Side-chain replacements in a minibinder against a protein repair methyltransferase

The target was protein-L-isoaspartate(D-aspartate) O-methyltransferase from Sulfolobaceae.

Target sequence: MSTSEKEAILKYLSTIVVNSDVLEAFMKLDRRKFLPAKYSDIAYSLKHIDQPIQITKNYNTTALGLGVKMVDLLELKKSDKVLEIGTGSGYYTALMAEIVGAENVYTIEFDEEAYNLAKNNLKEYHGIHLIFGDGSLGYISGSPYDKIIVWASSPTFPYALYQQMKEKGIMIVPISDNEKRQGLYRIYKGETGSPVITKVMDVYFTRLRGLCGFWY

Starting binder sequence: MSEEHRLFKKLEEKIDKILAKLSEEEERRFLDRVNKRIAELGLPDEESARRILNEVFEEILRER

Modelled complex:
């Protein structure tokens, strides 16, 4: 779990991402620090690249391949202000912090167990704005945001998050298409008119809980 | 527990009762309208949230 395993993952990721800053951030981090010890051996397993990994009783961290691709789709630039809905273990929080700077990352977690896990995992990242709250409402105190990423499926168009996004901003968000299908969407906020919405792929995230999320 | 968690818990019974009275298609319209109104107002207090829920529910029923 050697340097050679991480290099094999890097080679794979270089075929699916376009932003070299994402790859550089990936190489700076140690994913094992964000996983339960029993899953340390699969942190950099190419065989498990598309496998979500359980981090708390109720939640998984997004599979490495998909998660890194989603971060790439944000088109992050240094100093971008980013809102993350669903901190999880904090791994993708740290990945984005390496790109935009820790002080520019706002991350909100609804689940208390996951929040406490992330707080511990991110203790070395001074400046990250880690919030325990209802992410379906966004975080108005830090708004507006250049980029927004969501790690759980929204039952509807995420109106609150969209309104907190800057013009020319990009949001990457799973949205329930119907009871059995979710799409991963790229939402671009133009200077005028309606949002530009592109379905990237089918996905399978847990439900976003909250006042503007699922109630069960 | 944050203020948002407390608000979510206070509204849980009301939401459950409303959703139990709606068809699947009506539920989607209900959630879409509630979410849009909450976004326009920002973080609502309990009174405002309950008012939004009632108003949207009545709108959906009138469309039957």
């Amino acid at each position: 779990m050697s340097t050679s395993e991480k290099e094999a993952i890097l080679k794979y990721l270089s075929t699916i991402v376009v932003n070299s800053d994402v790859l550089e951030a990936f190489m700076k981090l140690d994913r094992r620090k964000f996983l339960p010890a029993k899953y340390s051996d699969i942190a950099y397993s190419l065989k498990h690249i598309d496998q979500p990994i359980q981090i708390t009783k109720n939640y998984n961290t997004t599979a490495l391949g998909l998660g890194v691709k989603m971060v790439d789709l944000l088109e992050l630039k240094k100093s971008d202000k980013v809102l993350e809905i669903g901190t999880g273990s904090g791994y993708y929080t740290a990945l984005m912090a390496e790109i935009v700077g820790a002080e520019n990352v706002y991350t909100i977690e609804f689940d208390e167990e996951a929040y406490n896990l992330a707080k511990n995992n991110l203790k070395e990242y001074h400046g990250i704005h880690l919030i325990f709250g209802d992410g379906s409402l966004g975080y108005i105190s830090g708004s507006p945001y250049d980029k927004i990423i969501v790690w759980a499926s929204s039952p509807t168009f995420p109106y609150a998050l969209y309104q907190q996004m800057k013009e020319k901003g990009i949001m990457i968000v799973p949205i329930s298409d119907n009871e059995k299908r979710q799409g991963l969407y790229r939402i671009y906020k133009g200077e005028t008119g309606s949002p530009v919405i592109t379905k990237v792929m089918d996905v399978y995230f847990t439900r976003l809980r909250g006042l503007c999320g699922f109630w069960y | 527990m944050s203020e948002e968690h407390r608000l979510f818990k206070k509204l849980e019974e009301k939401i459950d009762k409303i959703l139990a009275k709606l068809s699947e298609e009506e539920e989607r319209r209900f959630l879409d309208r509630v979410n849009k109104r909450i976004a326009e107002l920002g973080l609502p207090d309990e009174e405002s949230a309950r008012r939004i829920l009632n108003e949207v529910f009545e709108e959906i029923l009138r469309e039957r």

All structures and effects reported here were predicted by a structural model and, although plausible, have not been verified by measurement.

The first design carried F8D. Phe8, in the binder's first helix, rested against target Phe110, Gly210 and Trp215. The replacement was predicted to weaken binding greatly, and the variant could not be placed reliably on the target. A short, charged side chain was probably a poor substitute for a ring among aromatic neighbours. The starting binder remained the parent sequence.

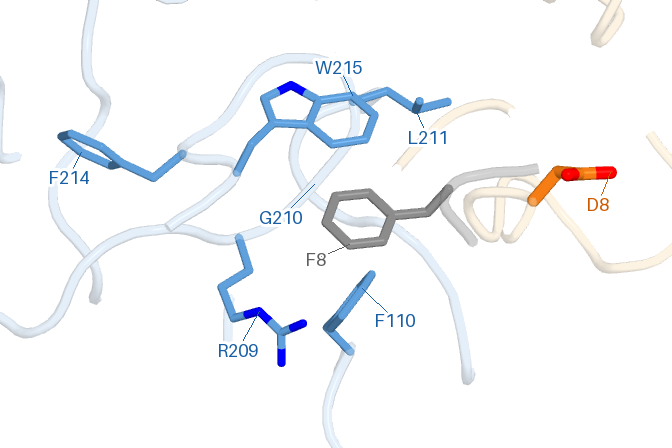
F8D laid onto the earlier design's pose, with the old side chain gray, the new one orange and target residues, including Phe110, Gly210 and Trp215, blue. Dashes in these pictures mark polar contacts in a single prediction; the text counts only contacts that most of the models share.

L7V altered the adjacent binder leucine, which touched target Leu211. For this binder, the replacement hindered predicted binding. Val7 still reached Leu211, but binder His5 lost its hydrogen bond to the backbone of target Phe110. The shorter, β-branched valine may have changed how the helix sat.

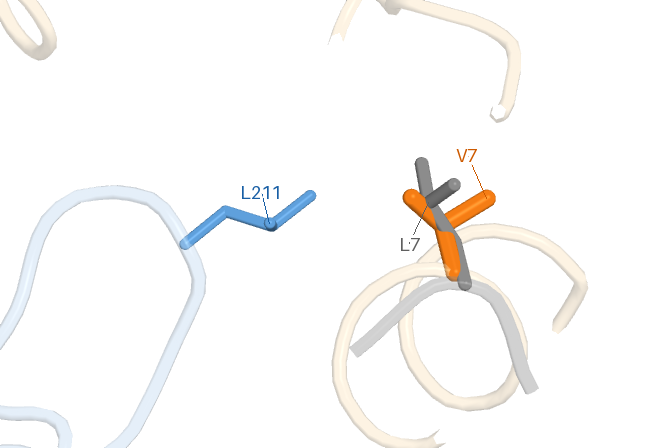
L7V beside target Leu211.

K36D reversed the charge of Lys36, which lay against target Tyr159 from the binder's second helix. The variant was computed to bind worse. Asp36 kept that contact, while binder His5 lost its interactions with target Phe132 and the Phe110 backbone. Either the negative charge or the shorter reach could have unsettled the interface.

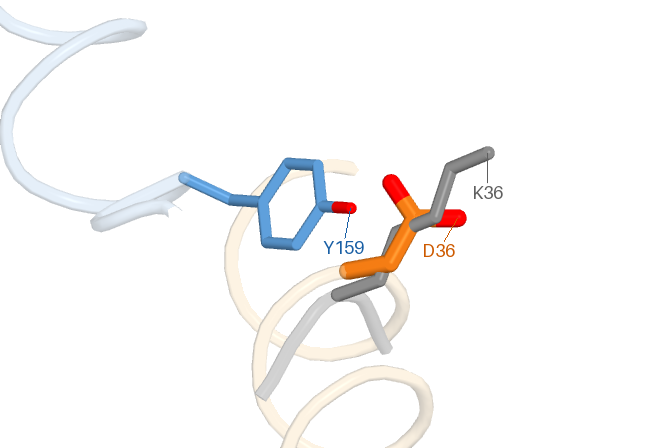
K36D beside target Tyr159.

S2W enlarged a binder loop residue that only grazed target Phe132 and Gly133. The replacement was expected to weaken binding. Trp2 settled against Phe132, but binder His5 no longer packed against either target residue, suggesting that the indole displaced an existing interaction.

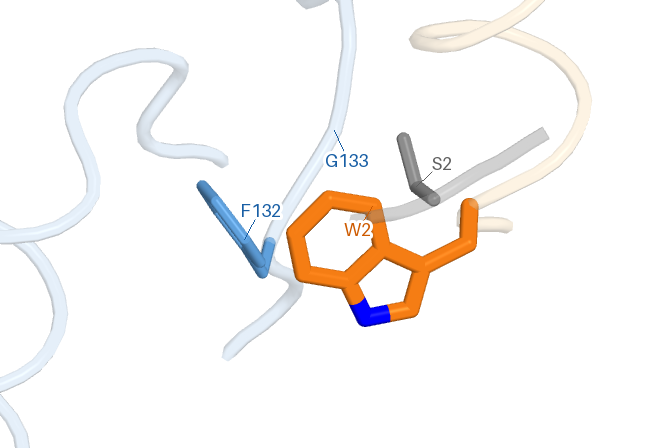
S2W with target Phe132 and Gly133.

L11Y changed a first-helix leucine that contacted target Trp215. In the model, this hindered binding. Although larger, Tyr11 hardly met Trp215, so its rigid ring was probably unable to occupy the space as leucine had.

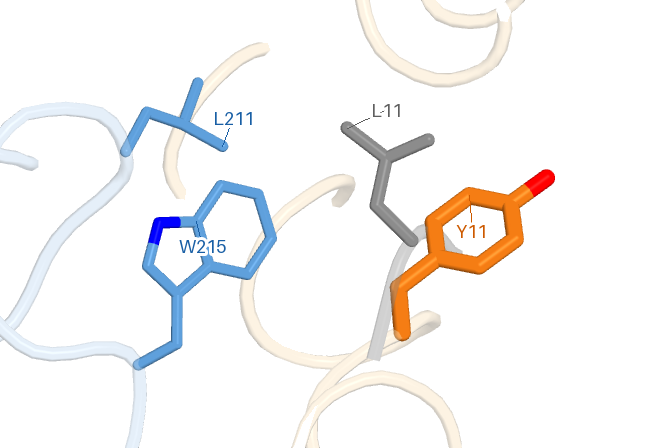
L11Y with target Leu211 and Trp215.

R28M replaced a second-helix arginine that donated a hydrogen bond to the backbone of target Asp177. The variant was predicted to bind about as well as the parent sequence and was not kept. Met28 leaned on target Pro155 instead, and this nonpolar contact may have offset the lost bond.

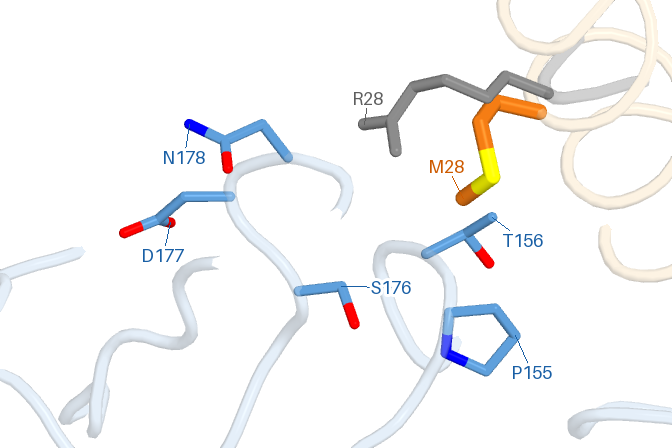
R28M with target Pro155, Thr156 and Asp177.

R28K exchanged the same arginine, the partner of target Asp177, for another basic residue. The prediction was that this weakened binding. Lys28 only brushed Asp177. Positive charge alone seemed insufficient, since lysine supplied neither arginine's hydrogen bond nor methionine's packing.

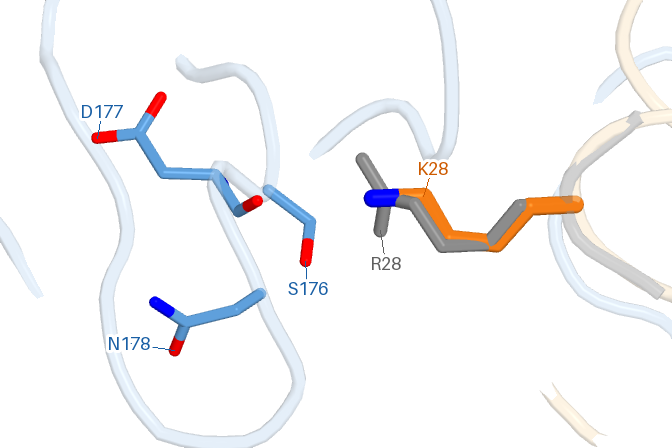
R28K with target Ser176, Asp177 and Asn178.

L11I substituted an isomer for the binder leucine on target Trp215. This replacement hindered computed binding. Ile11 still touched Trp215, but the binder adopted a different pose. Together with the tyrosine result, this suggested that the position depended on leucine's shape as well as its hydrophobicity.

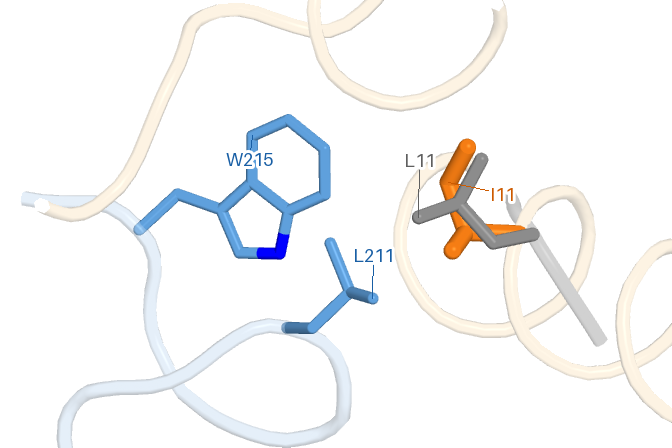
L11I with target Leu211 and Trp215, the old binder laid onto the new pose.

L31W enlarged a second-helix leucine in marginal contact with target Thr156 and Trp215. The variant was modelled as binding far worse. No dependable pose emerged, so new contacts could not be assigned. There may have been too little room for an indole, despite leucine's light contact.

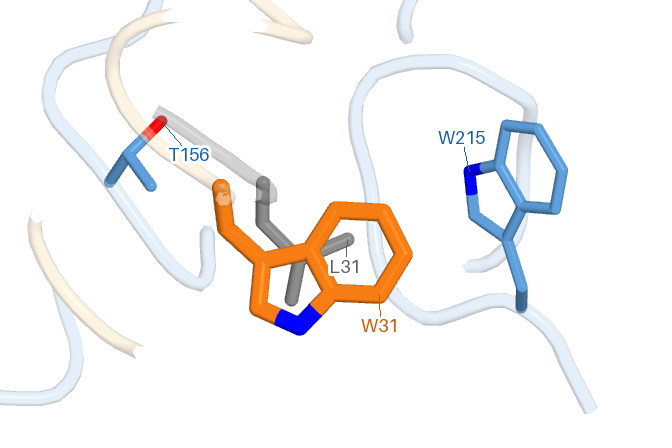
L31W with target Thr156 and Trp215.

D32Y replaced a second-helix aspartate that touched target Thr156 and Tyr159 and was hydrogen-bonded to the latter. Predicted binding was essentially unchanged, and the starting binder remained the parent sequence. Tyr32 gave up Thr156 but kept both packing and a hydrogen bond with Tyr159, which may explain the tolerance. Contacts near the binder's N terminus also rearranged, with both gains and losses.

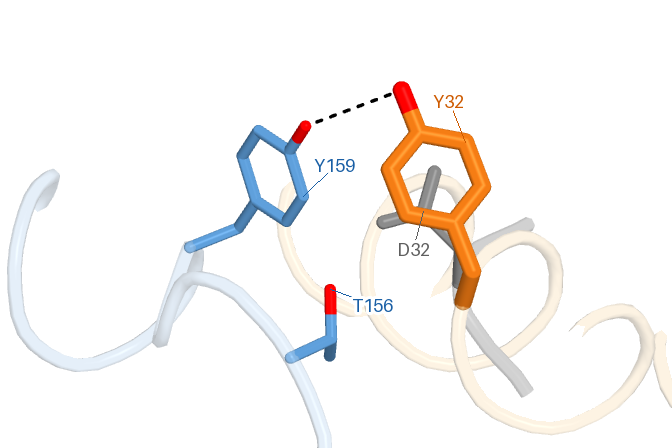
D32Y with target Thr156 and Tyr159.

N35A shortened a second-helix asparagine that lay against target Cys212 and formed hydrogen bonds with its backbone and with target Thr156. For this binder, the replacement greatly helped predicted binding, and the design became the parent sequence. Ala35 retained only the packing with Cys212, while binder Glu4 gained a hydrogen bond to the backbone of target Asp134 and a contact with target Leu137. Alanine favors helices and may have allowed a closer fit, whereas asparagine's hydrogen bonds may not have repaid the cost of burying its amide.

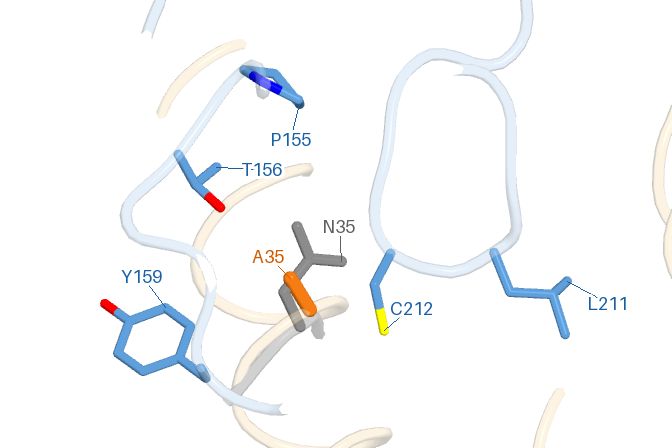
N35A with target Thr156, Tyr159 and Cys212.

D32L, made on the N35A parent sequence, replaced the binder aspartate that contacted target Thr156 and hydrogen-bonded to target Tyr159. The variant was predicted to bind far worse. Leu32 touched both residues but could not form the bond, and binder Glu4 and His5 lost their hydrogen bonds to the target backbone. The polar link to Tyr159 probably helped to position the binder.

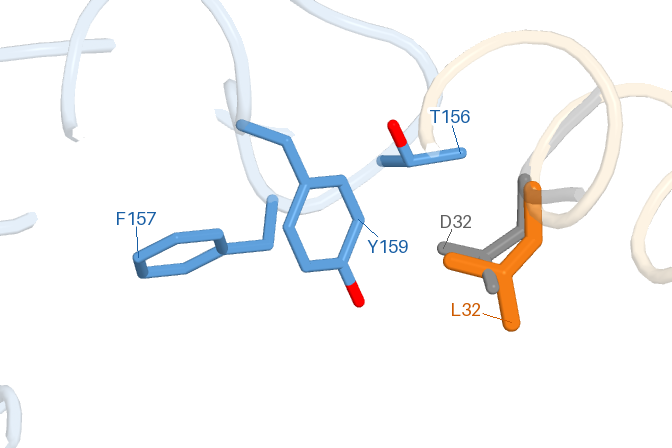
D32L with target Thr156, Phe157 and Tyr159.

A39H enlarged a second-helix alanine nestled against target Tyr159 and Ala160. The replacement was expected to weaken binding markedly. His39 contacted target Tyr159 and Gln163 but not Ala160, and hydrogen bonds near the binder's N terminus were redistributed. The ring may have been too bulky for a site where the helix approached the target closely.

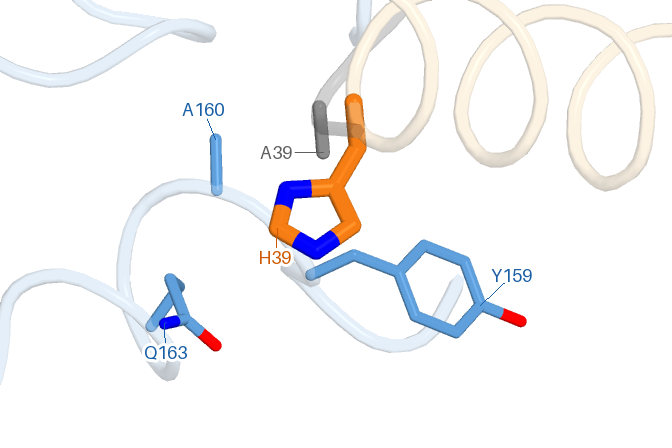
A39H with target Tyr159, Ala160 and Gln163.

G42L added a side chain to a binder loop glycine that scarcely reached target Ile140. This severely hindered modelled binding. Leu42 made no better contact with Ile140, and binder Glu4 lost its hold on target Asp134. The local contacts did not explain the result, although the loop may have needed a backbone conformation favored by glycine.

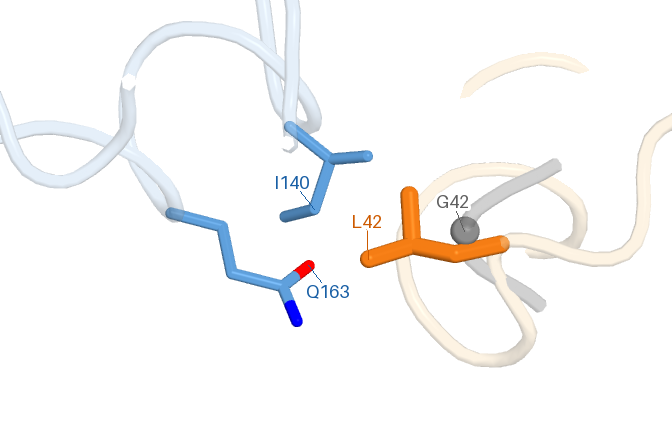
G42L with target Ile140 and Gln163.

L19E introduced a charge at a first-helix leucine that, in the parent sequence, lay against target Tyr216. The variant was computed to bind much worse. Glu19 still met Tyr216, but binder Glu27 lost its hydrogen bond to that residue, and binder Leu11 came off target Trp215. A carboxylate probably disrupted the packing around these two rings.

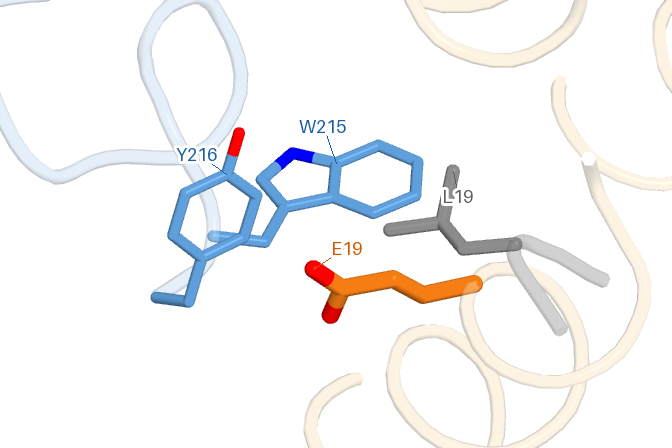
L19E with target Trp215 and Tyr216.

I15V removed one carbon from a first-helix isoleucine touching target Trp215. The replacement was predicted to strengthen binding and joined N35A in the parent sequence. Val15 preserved the contact, and binder Glu12 gained a salt bridge with target Arg209, although binder Glu4 lost its hydrogen bond to target Asp134. The smaller side chain may have let the helix settle more favorably.

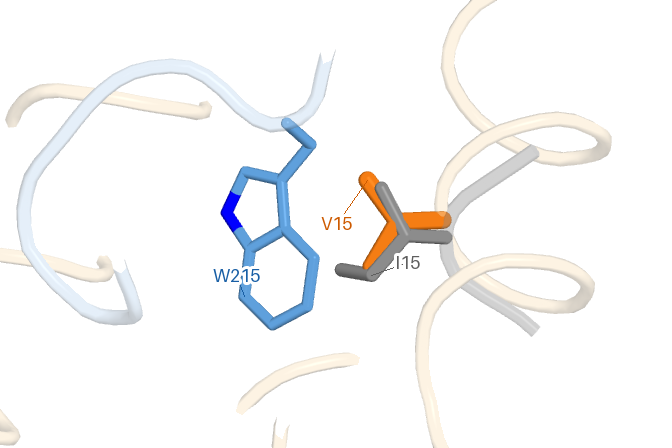
I15V beside target Trp215.

K36Q neutralized the binder lysine lying along target Tyr159. For this binder, the replacement was roughly neutral for predicted binding and was not carried forward. Gln36 maintained the contact. Positive charge therefore appeared dispensable, and the earlier aspartate result more likely reflected a negative charge or inadequate length.

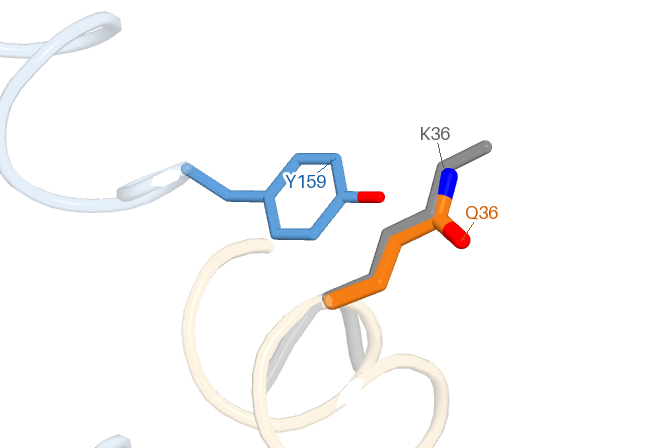
K36Q beside target Tyr159.

D32Y was then made on the N35A+I15V parent sequence, in which binder Asp32 still touched target Thr156 and hydrogen-bonded to target Tyr159. The variant was predicted to bind worse and was not kept. Tyr32 now contacted only Thr156, while binder Glu40 took up packing and a hydrogen bond with Tyr159. Tyrosine had been tolerated when it made that bond itself, suggesting that the bond mattered at position 32 and that its survival depended on the surrounding sequence.

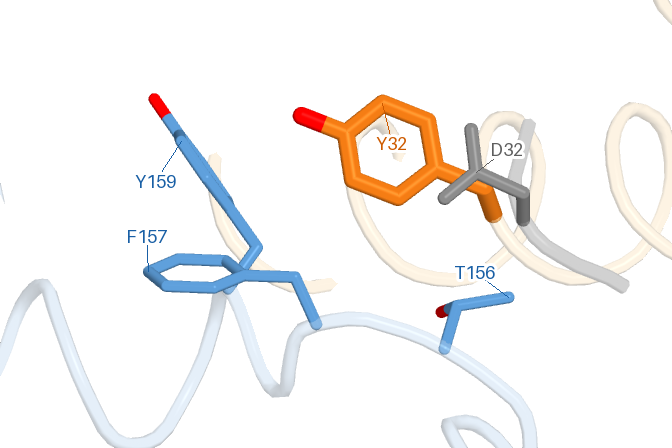
D32Y with target Thr156, Phe157 and Tyr159.

The best design overall was N35A+I15V, which had a confidently modelled interface and was predicted to bind far better than the starting binder.

Final binder sequence: MSEEHRLFKKLEEKVDKILAKLSEEEERRFLDRVAKRIAELGLPDEESARRILNEVFEEILRER

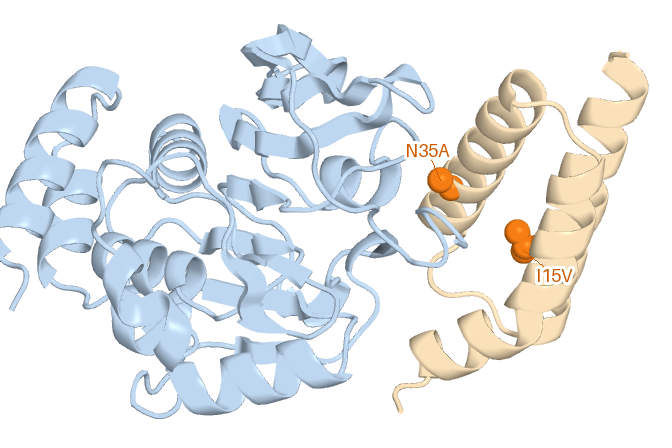
The whole final complex, with the target pale blue, the binder pale orange and the side chains changed by N35A+I15V as orange spheres.

Taken together, the predictions favored a binder whose first helix presented a closely fitted nonpolar face to target Phe110, Leu211, Trp215 and Tyr216. On the binder, this meant an aromatic Phe8, leucines at positions 7, 11 and 19, and valine in preference to isoleucine at 15. Polar contacts accompanied this face, from binder His5 to the backbone of target Phe110, binder Glu12 to target Arg209 and binder Glu27 to target Tyr216, although these positions were not tested by replacement.

On the binder's second helix, the predictions favored small residues at 35 and 39, facing target Cys212 and Ala160 respectively, and a side chain at 32 that hydrogen-bonded to target Tyr159, as aspartate did. Binder position 36 accepted lysine or glutamine, and 28 accepted arginine or methionine but fared worse with lysine. The binder replacements predicted to be best avoided were acidic residues at 8, 19 and 36, β-branched residues at 7 and 11, and added bulk at 2, 11, 31, 39 and 42, even where the original residue made little contact with the target.